User: The target is a bacterial type 1 glutamine amidotransferase.

Target sequence: MTDLNGKTIAFLAAPEGTEQVELTEPWKAVQQAGGTPRLVSTESGRIQAFNHLDKGDTFEVDATVEDNGPADFDGLVLPGGVANPDLLRTQPKAVEFTRGFFDAGKPVAVICHGPWTLVEADVVRGRTMTSWPSLQTDLRNAGATWVDEEVQICDDGPNRLVSSRKPDDLKAFCQAAVEAFAR

Starting minibinder, 63 residues: QSFYDELDFENMTDDEISAALEERIQEVLEEAGGNLSSSDYIQIMDMIYYRRHFRRYGPGYEI

The two are predicted to dock like this:
Amino acid sequence: MTDLNGKTIAFLAAPEGTEQVELTEPWKAVQQAGGTPRLVSTESGRIQAFNHLDKGDTFEVDATVEDNGPADFDGLVLPGGVANPDLLRTQPKAVEFTRGFFDAGKPVAVICHGPWTLVEADVVRGRTMTSWPSLQTDLRNAGATWVDEEVQICDDGPNRLVSSRKPDDLKAFCQAAVEAFAR
Amino acid sequence: QSFYDELDFENMTDDEISAALEERIQEVLEEAGGNLSSSDYIQIMDMIYYRRHFRRYGPGYEI
Repeated sequence: MTDLNGKTIAFLAAPEGTEQVELTEPWKAVQQAGGTPRLVSTESGRIQAFNHLDKGDTFEVDATVEDNGPADFDGLVLPGGVANPDLLRTQPKAVEFTRGFFDAGKPVAVICHGPWTLVEADVVRGRTMTSWPSLQTDLRNAGATWVDEEVQICDDGPNRLVSSRKPDDLKAFCQAAVEAFAR
Repeated sequence: QSFYDELDFENMTDDEISAALEERIQEVLEEAGGNLSSSDYIQIMDMIYYRRHFRRYGPGYEI
């Protein structure tokens, strides 16, 4: 039985552009497993999520990358959306926050366009992972092996890295992410 | 209804989809009335990205 009791999981998202279901489904999965999800952003206040090309709901930020580091969390989820990871990768504190989970050997789960932030953090060399398909050349150029899988679990590195491609993969993604965080 | 659901990727050409996206961008600009919010800007940027991405990977991307 997978159990996240006592675990705090960071969900890193930019102030705009997160694909809503890629935030809310893994959030619910962490909660349902007994863990504590926390929304981390580059700014305090609320983030604006999106449902494809339409504005979605807003969500309250629990912590910022200015005031928090990987030591405060047991694992990291990087939801997608297009603008979300594109904004995150321009923010040195967000990139440092992300890299810190790899340095600390803490599990990371990433979906859709989320791996752009990992490319910027320079943490994908030697890893096998998936993503939204448009990122495959980016990931290969950064030294990763890209595969076309609903979920990819990679242990060939400092941490367990869980990756998925798109919202249709969320059931498998959430199961693998919770299992990774429970370790 | 959401704009995304109105895109009939199976029956529209790339040019038709681009025109629909351009029209929606103009609607967002007009609705903003000179007060473009950050979320309006992101919505427009996503539509521009989707237009470019769609041309590479086609409608209704499926692996």

Where does the binder sit?

Model: It covers a site that includes the target's Phe50, His52, Leu53, Asp54 and Lys55, along with Glu16, Val82, Ala83 and Trp132. The binder's second helix supplies most of the contacts, with a loop from each end of the chain alongside. All the contacts and effects described here come from computed structures assessed at the interface, not from measurements.

User: What do S2K, M45R and I63V do together?

Model: Predicted affinity rises, and this variant becomes the current lead. In the second helix, Met45 has no stable contact, whereas Arg45 lies against the target's Ala83 and forms a salt bridge with its Asp86. Lys2 rests on target Asp54 in place of serine's hydrogen bond, and position 63 only grazes target Lys166 either way. The new charge pair is a plausible cause, though the mutations aren't tested separately.

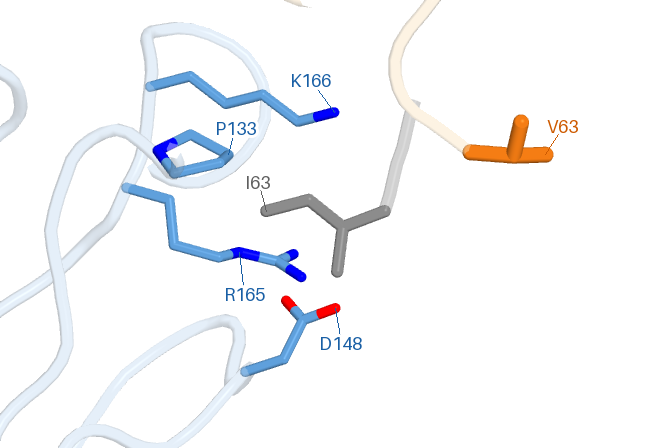
I63V is shown with the old side chain in gray, the new one in orange, and target Pro133, Asp148, Arg165 and Lys166 in blue. Here and below, any dashes link polar atoms that lie close in one sampled model; only those that persist from model to model count as bonds in the text.

User: What about S38H with R45F?

Model: The pair underperforms in silico and is dropped. His38 touches target Glu16 without the hydrogen bond that serine makes. Phe45 reaches target Val82 and Ala83 but gives up the salt bridge to Asp86. Both mutations trade a polar interaction for simple packing, which may explain the loss.

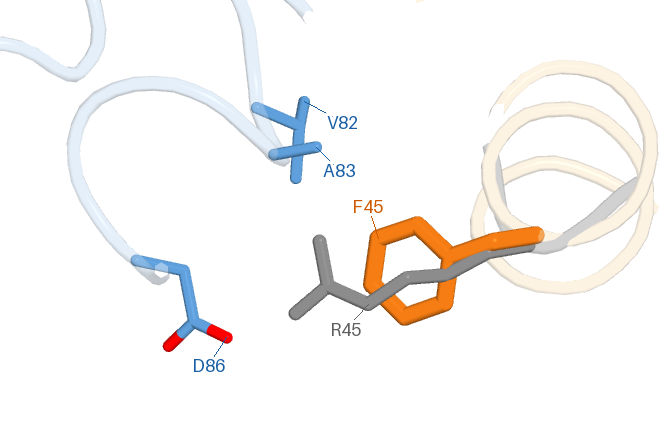
R45F is shown beside target Val82, Ala83 and Asp86.

User: And F54Y alone?

Model: It is expected to reduce affinity, so Phe54 stays. Either ring leans on target Leu53 from the second helix. A hydroxyl may be unwelcome beside that nonpolar side chain, but the contacts give no clear explanation.

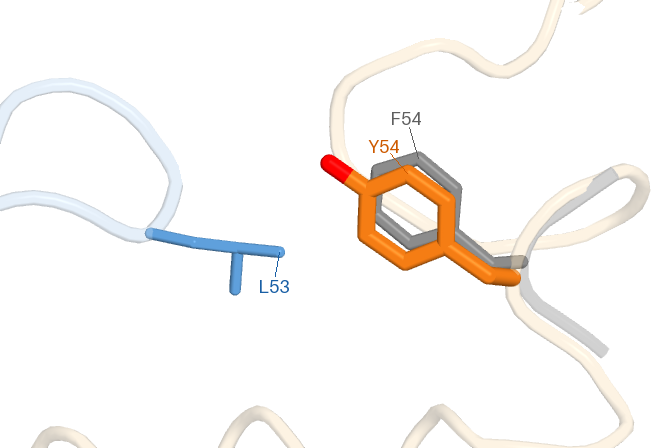
F54Y is shown next to target Leu53.

User: How do K2F, D40W and D46I fare?

Model: Predicted affinity falls sharply, and the current lead stands. The variant can't be placed reliably on the target, so its contacts are unknown. In the current lead, Lys2 touches target Asp54, Asp40 forms a salt bridge with target Lys55, and Asp46 only skims the surface. Replacing that bridge with a bulky tryptophan is one possible cause.

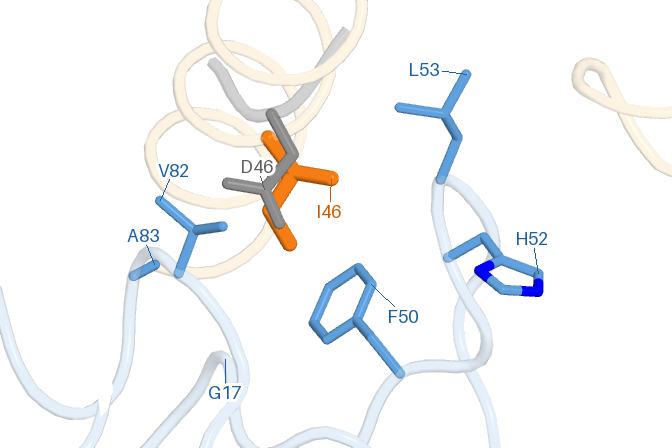
D46I is shown among target residues including Phe50, Leu53, Val82 and Ala83.

User: What happens with Y4L, Q43W and E62D?

Model: By the model, this variant is far less likely to bind, and it is set aside. No dependable pose emerges. It removes the binder's Tyr4 ring from target His52, and also Gln43, which lies on target Phe50 and hydrogen-bonds to the backbone of target Leu53. Either loss looks more serious than shortening the binder's Glu62, which hardly reaches the target here.

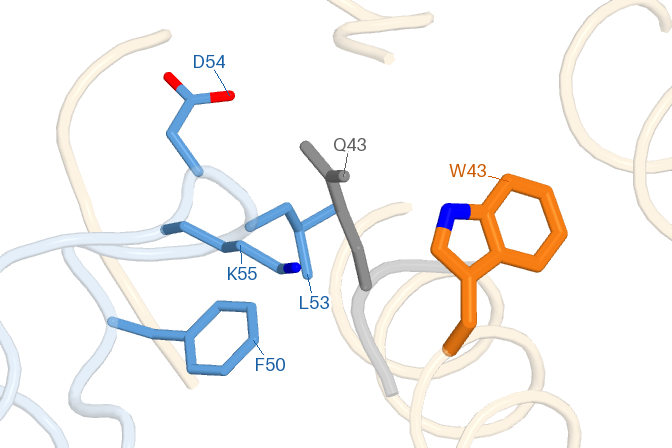
Q43W is shown with target Phe50, Leu53, Asp54 and Lys55.

User: What about K2E, D40R and Y57D?

Model: They underperform badly in silico and aren't kept. The binding arrangement is uncertain, but the old pose would put Glu2 by target Asp54 and Arg40 by target Lys55, both pairs of like charges. The binder also loses the Tyr57 ring that covers target Trp132, Pro133 and Ser134. Any of these could contribute.

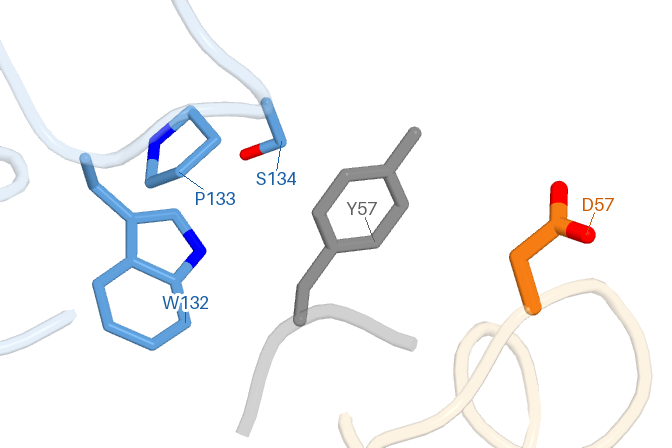
Y57D is shown near target Trp132, Pro133 and Ser134, with the variant laid onto the earlier design's pose.

User: What does M47F do by itself?

Model: Predicted affinity drops steeply, so the current lead is unchanged. Met47, in the second helix, sits against target Leu53, and with phenylalanine there is no trustworthy pose. A rigid ring probably can't fit where the flexible methionine does.

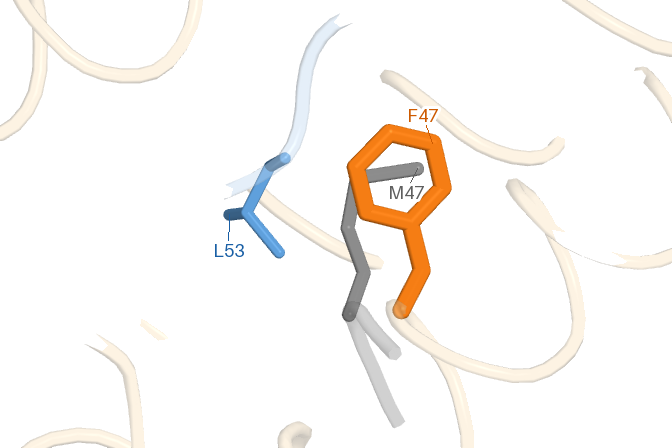
M47F is shown beside target Leu53.

User: And F3R with Y57A?

Model: The pair is expected to reduce affinity greatly and is discarded. The binder's Phe3 normally rests on target Leu53, and its Tyr57 on the patch around target Trp132. Removing both rings may cost too much nonpolar contact, though the variant has no reliable pose to confirm it.

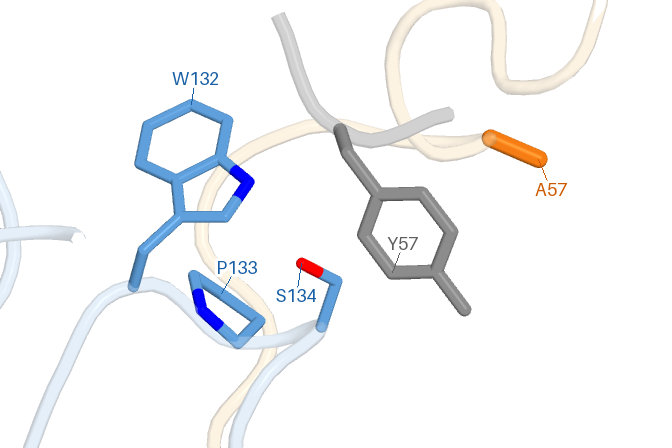
Y57A is shown by target Trp132, Pro133 and Ser134, with the variant overlaid on the earlier design's pose.

User: How about Q43F and R45L?

Model: Binding becomes much less likely, by the model, and neither is kept. The variant's placement is unresolved. Phenylalanine can't reproduce Gln43's hydrogen bond to the target backbone, and leucine can't pair with target Asp86, so lost polar contacts or added bulk at position 43 could be responsible.

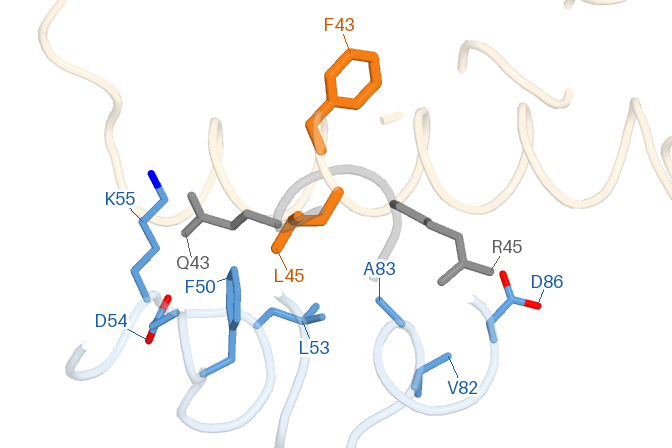
R45L and Q43F are shown with target residues including Phe50, Leu53, Ala83 and Asp86.

User: What comes of Y61F?

Model: It outperforms the current lead in silico and takes its place. Tyr61, in the binder's C-terminal loop, has no consistent contact at this stage, while Phe61 settles against target Trp132. Removing the hydroxyl probably helps the ring pack there. The gain comes despite lost contacts between binder Tyr50 and target Val82, and between binder Pro59 and target His52.

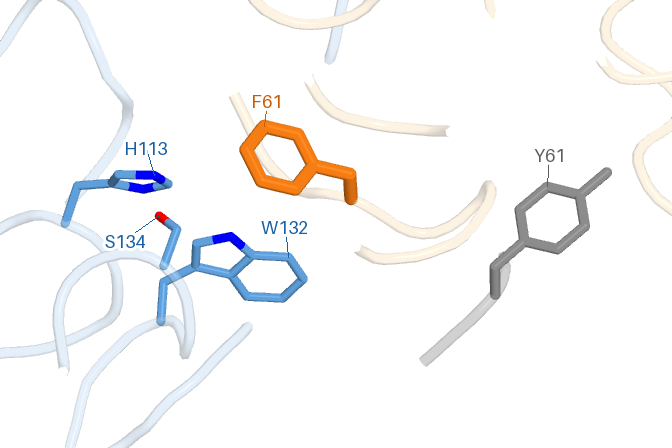
Y61F is shown near target His113, Trp132 and Ser134, with the old binder laid onto the new pose.

User: And F61E at the same position?

Model: Predicted affinity falls, so Phe61 remains. Glutamate only brushes target Trp132. With both tyrosine and glutamate behind phenylalanine, this spot seems to prefer a nonpolar ring.

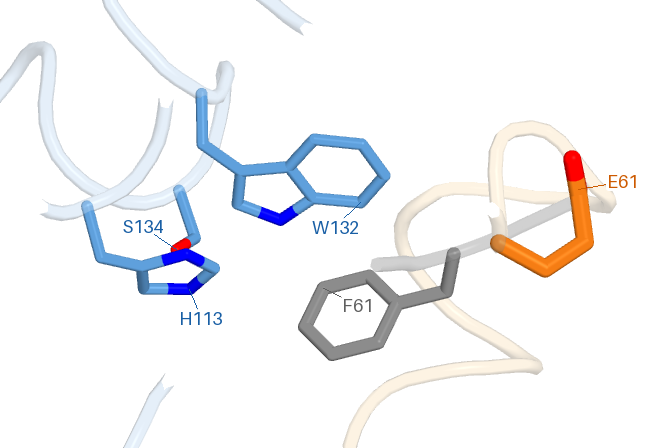
F61E is shown with target His113, Trp132 and Ser134.

User: What does Q43W do alone?

Model: It makes the design far less likely to bind, by the model, and Gln43 stays. Again no credible pose appears, so this mutation could by itself account for the earlier result with Y4L and E62D. Glutamine fits against target Phe50 while bonding to the backbone of target Leu53, and tryptophan is probably too large to do the same.

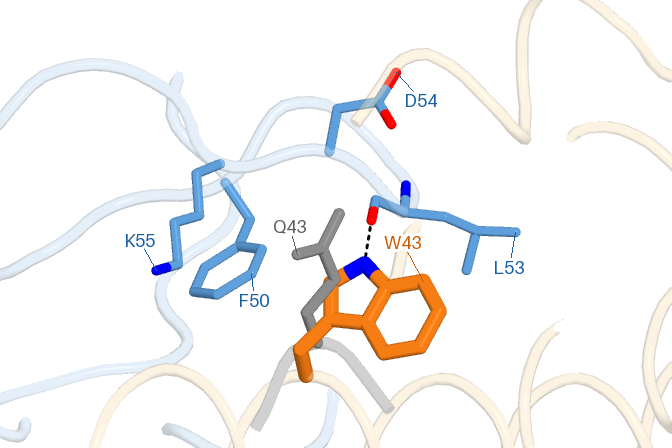
Q43W is shown beside target Phe50, Leu53, Asp54 and Lys55.

User: What about K2P with V63M?

Model: This variant underperforms in silico and is left behind. Position 2 scarcely meets target Asp54 either way. In the current lead, Val63 now nestles against target His52 and Leu53 and makes a backbone-to-backbone hydrogen bond with target Val82. Met63 lies on target Pro133 instead, so a displaced tail is the likelier explanation.

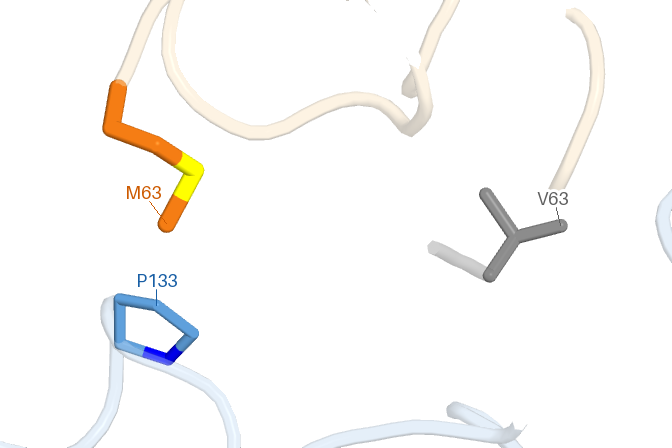
V63M is shown near target Pro133, with the old binder overlaid on the new pose.

User: How does D5A fare?

Model: It is expected to enhance affinity and joins the current lead. Neither residue makes a lasting target contact from this spot in the N-terminal loop, so contacts don't explain the gain. Removing a negative charge from a loop that runs by target Asp54 might help.

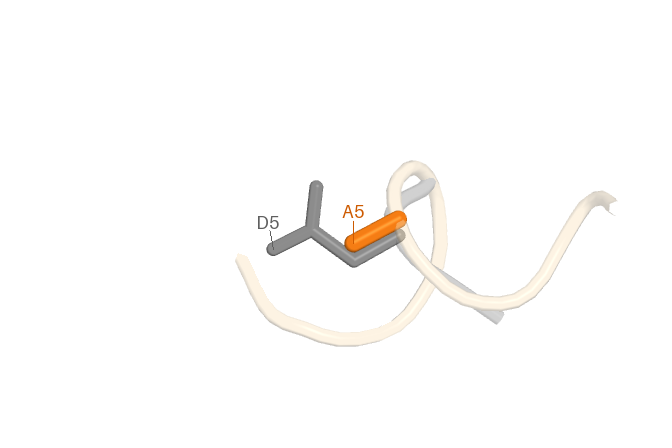
D5A is shown with no target residue close enough to be drawn.

User: And F9L, D46L and E62Q?

Model: Predicted affinity rises, and all three carry forward. Leu46 meets target Phe50, where aspartate only skims a nonpolar patch that likely suits leucine better. Gln62 keeps glutamate's packing with target Trp132 and Pro167 but loses its hydrogen bond to target His52. Position 9 stays off the interface.

Elsewhere, the binder's Gln1 and Ala5 gain hydrogen bonds to target Lys55 and Asp54, respectively, while its Phe3 leaves target Leu53 and its Arg45 loses the salt bridge. With so much shifting, no single mutation can take the credit.

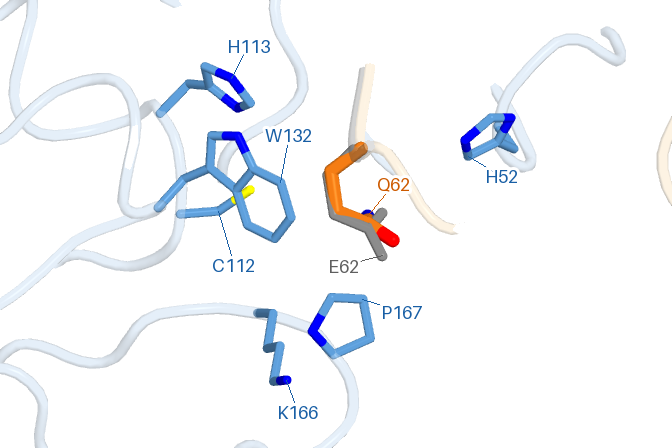
E62Q is shown among target residues including His52, Trp132 and Pro167.

User: What do E22D, V28I and Y49H do?

Model: Predicted affinity is essentially unchanged, and the current lead is retained. Positions 22 and 28, in the first helix, have no regular contact with the target. His49 touches target Val82 just as Tyr49 does, suggesting that either ring serves.

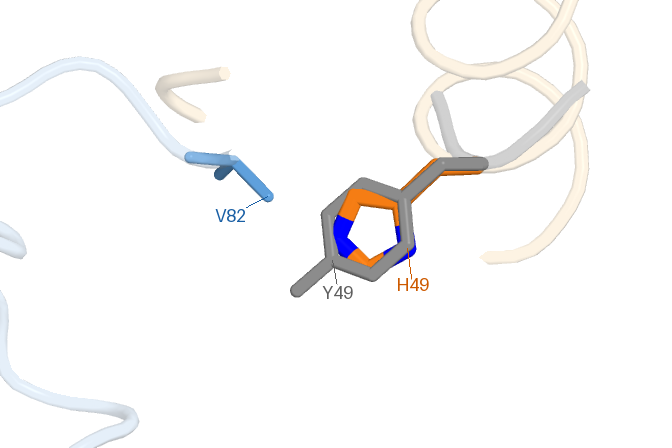
Y49H is shown next to target Val82.

User: What about Y4Q?

Model: The design is less likely to bind, by the model, so Tyr4 stays. Gln4 keeps the backbone hydrogen bond to target Asp54 but loses the ring's packing against target His52 and Leu53. The binder's Ala5 also loses its bond to Asp54. Although its Phe3 regains contact with Leu53, the tyrosine seems to help hold this loop in place.

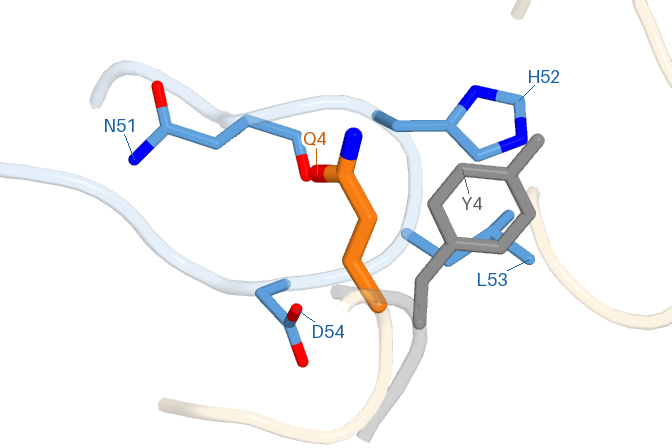
Y4Q is shown with target Asn51, His52, Leu53 and Asp54.

User: And Q1D with M47I?

Model: The pair outperforms in silico and becomes the current lead. Asp1 keeps glutamine's contacts with target Lys55, including the hydrogen bond to its backbone, and also touches target Asp54. Ile47 rests on target Leu53 as methionine does. An acid near the lysine could help, as could a compact side chain at position 47, but their shares can't be separated.

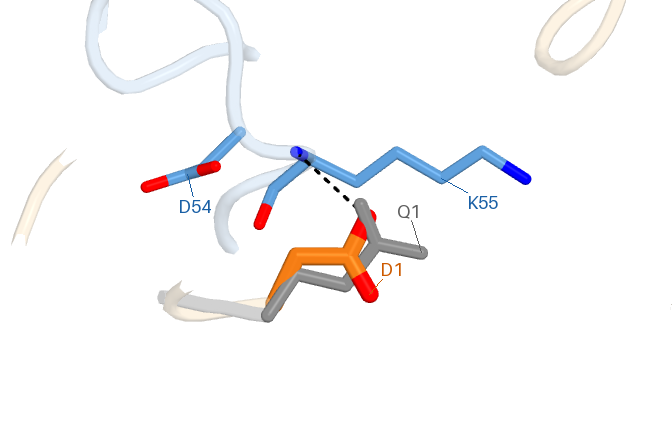
Q1D is shown beside target Asp54 and Lys55.

User: Which design is best overall?

Model: The current lead, whose predicted affinity is far above the starting design's and whose interface is modelled with confidence. It carries Q1D, S2K, D5A, F9L, M45R, D46L, M47I, Y61F, E62Q and I63V.

Final sequence: DKFYAELDLENMTDDEISAALEERIQEVLEEAGGNLSSSDYIQIRLIIYYRRHFRRYGPGFQV

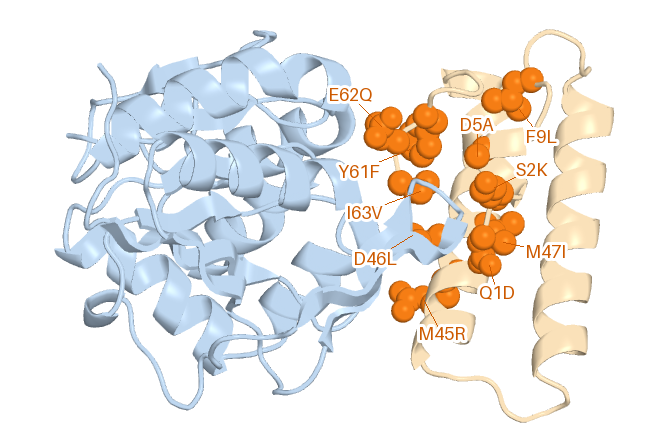
The whole final complex is shown with the target in pale blue, the binder in pale orange, and side chains that differ from the start as orange spheres.

User: So what does this target want from a binder?

Model: The predictions favor a helix that lays aliphatic side chains, here Ile42, Leu46 and Ile47, across the target's Phe50 and Leu53. Polar partners accompany them: binder Gln43 for the backbone of target Leu53, Asp40 for target Lys55, and Ser38 for target Glu16. The evidence for Asp40 and Ser38 is less direct, since they change only alongside other mutations.

In the binder's loops, the predictions favor an aromatic Tyr4 against target His52 and Leu53, backbone hydrogen bonds to target Asp54, a nonpolar Phe61 on target Trp132, and probably a compact Val63. They disfavor large rings at binder positions 43 and 47, an added hydroxyl at 54, polar replacements at 4 and 61, and, more tentatively, like charges facing the target's Lys55.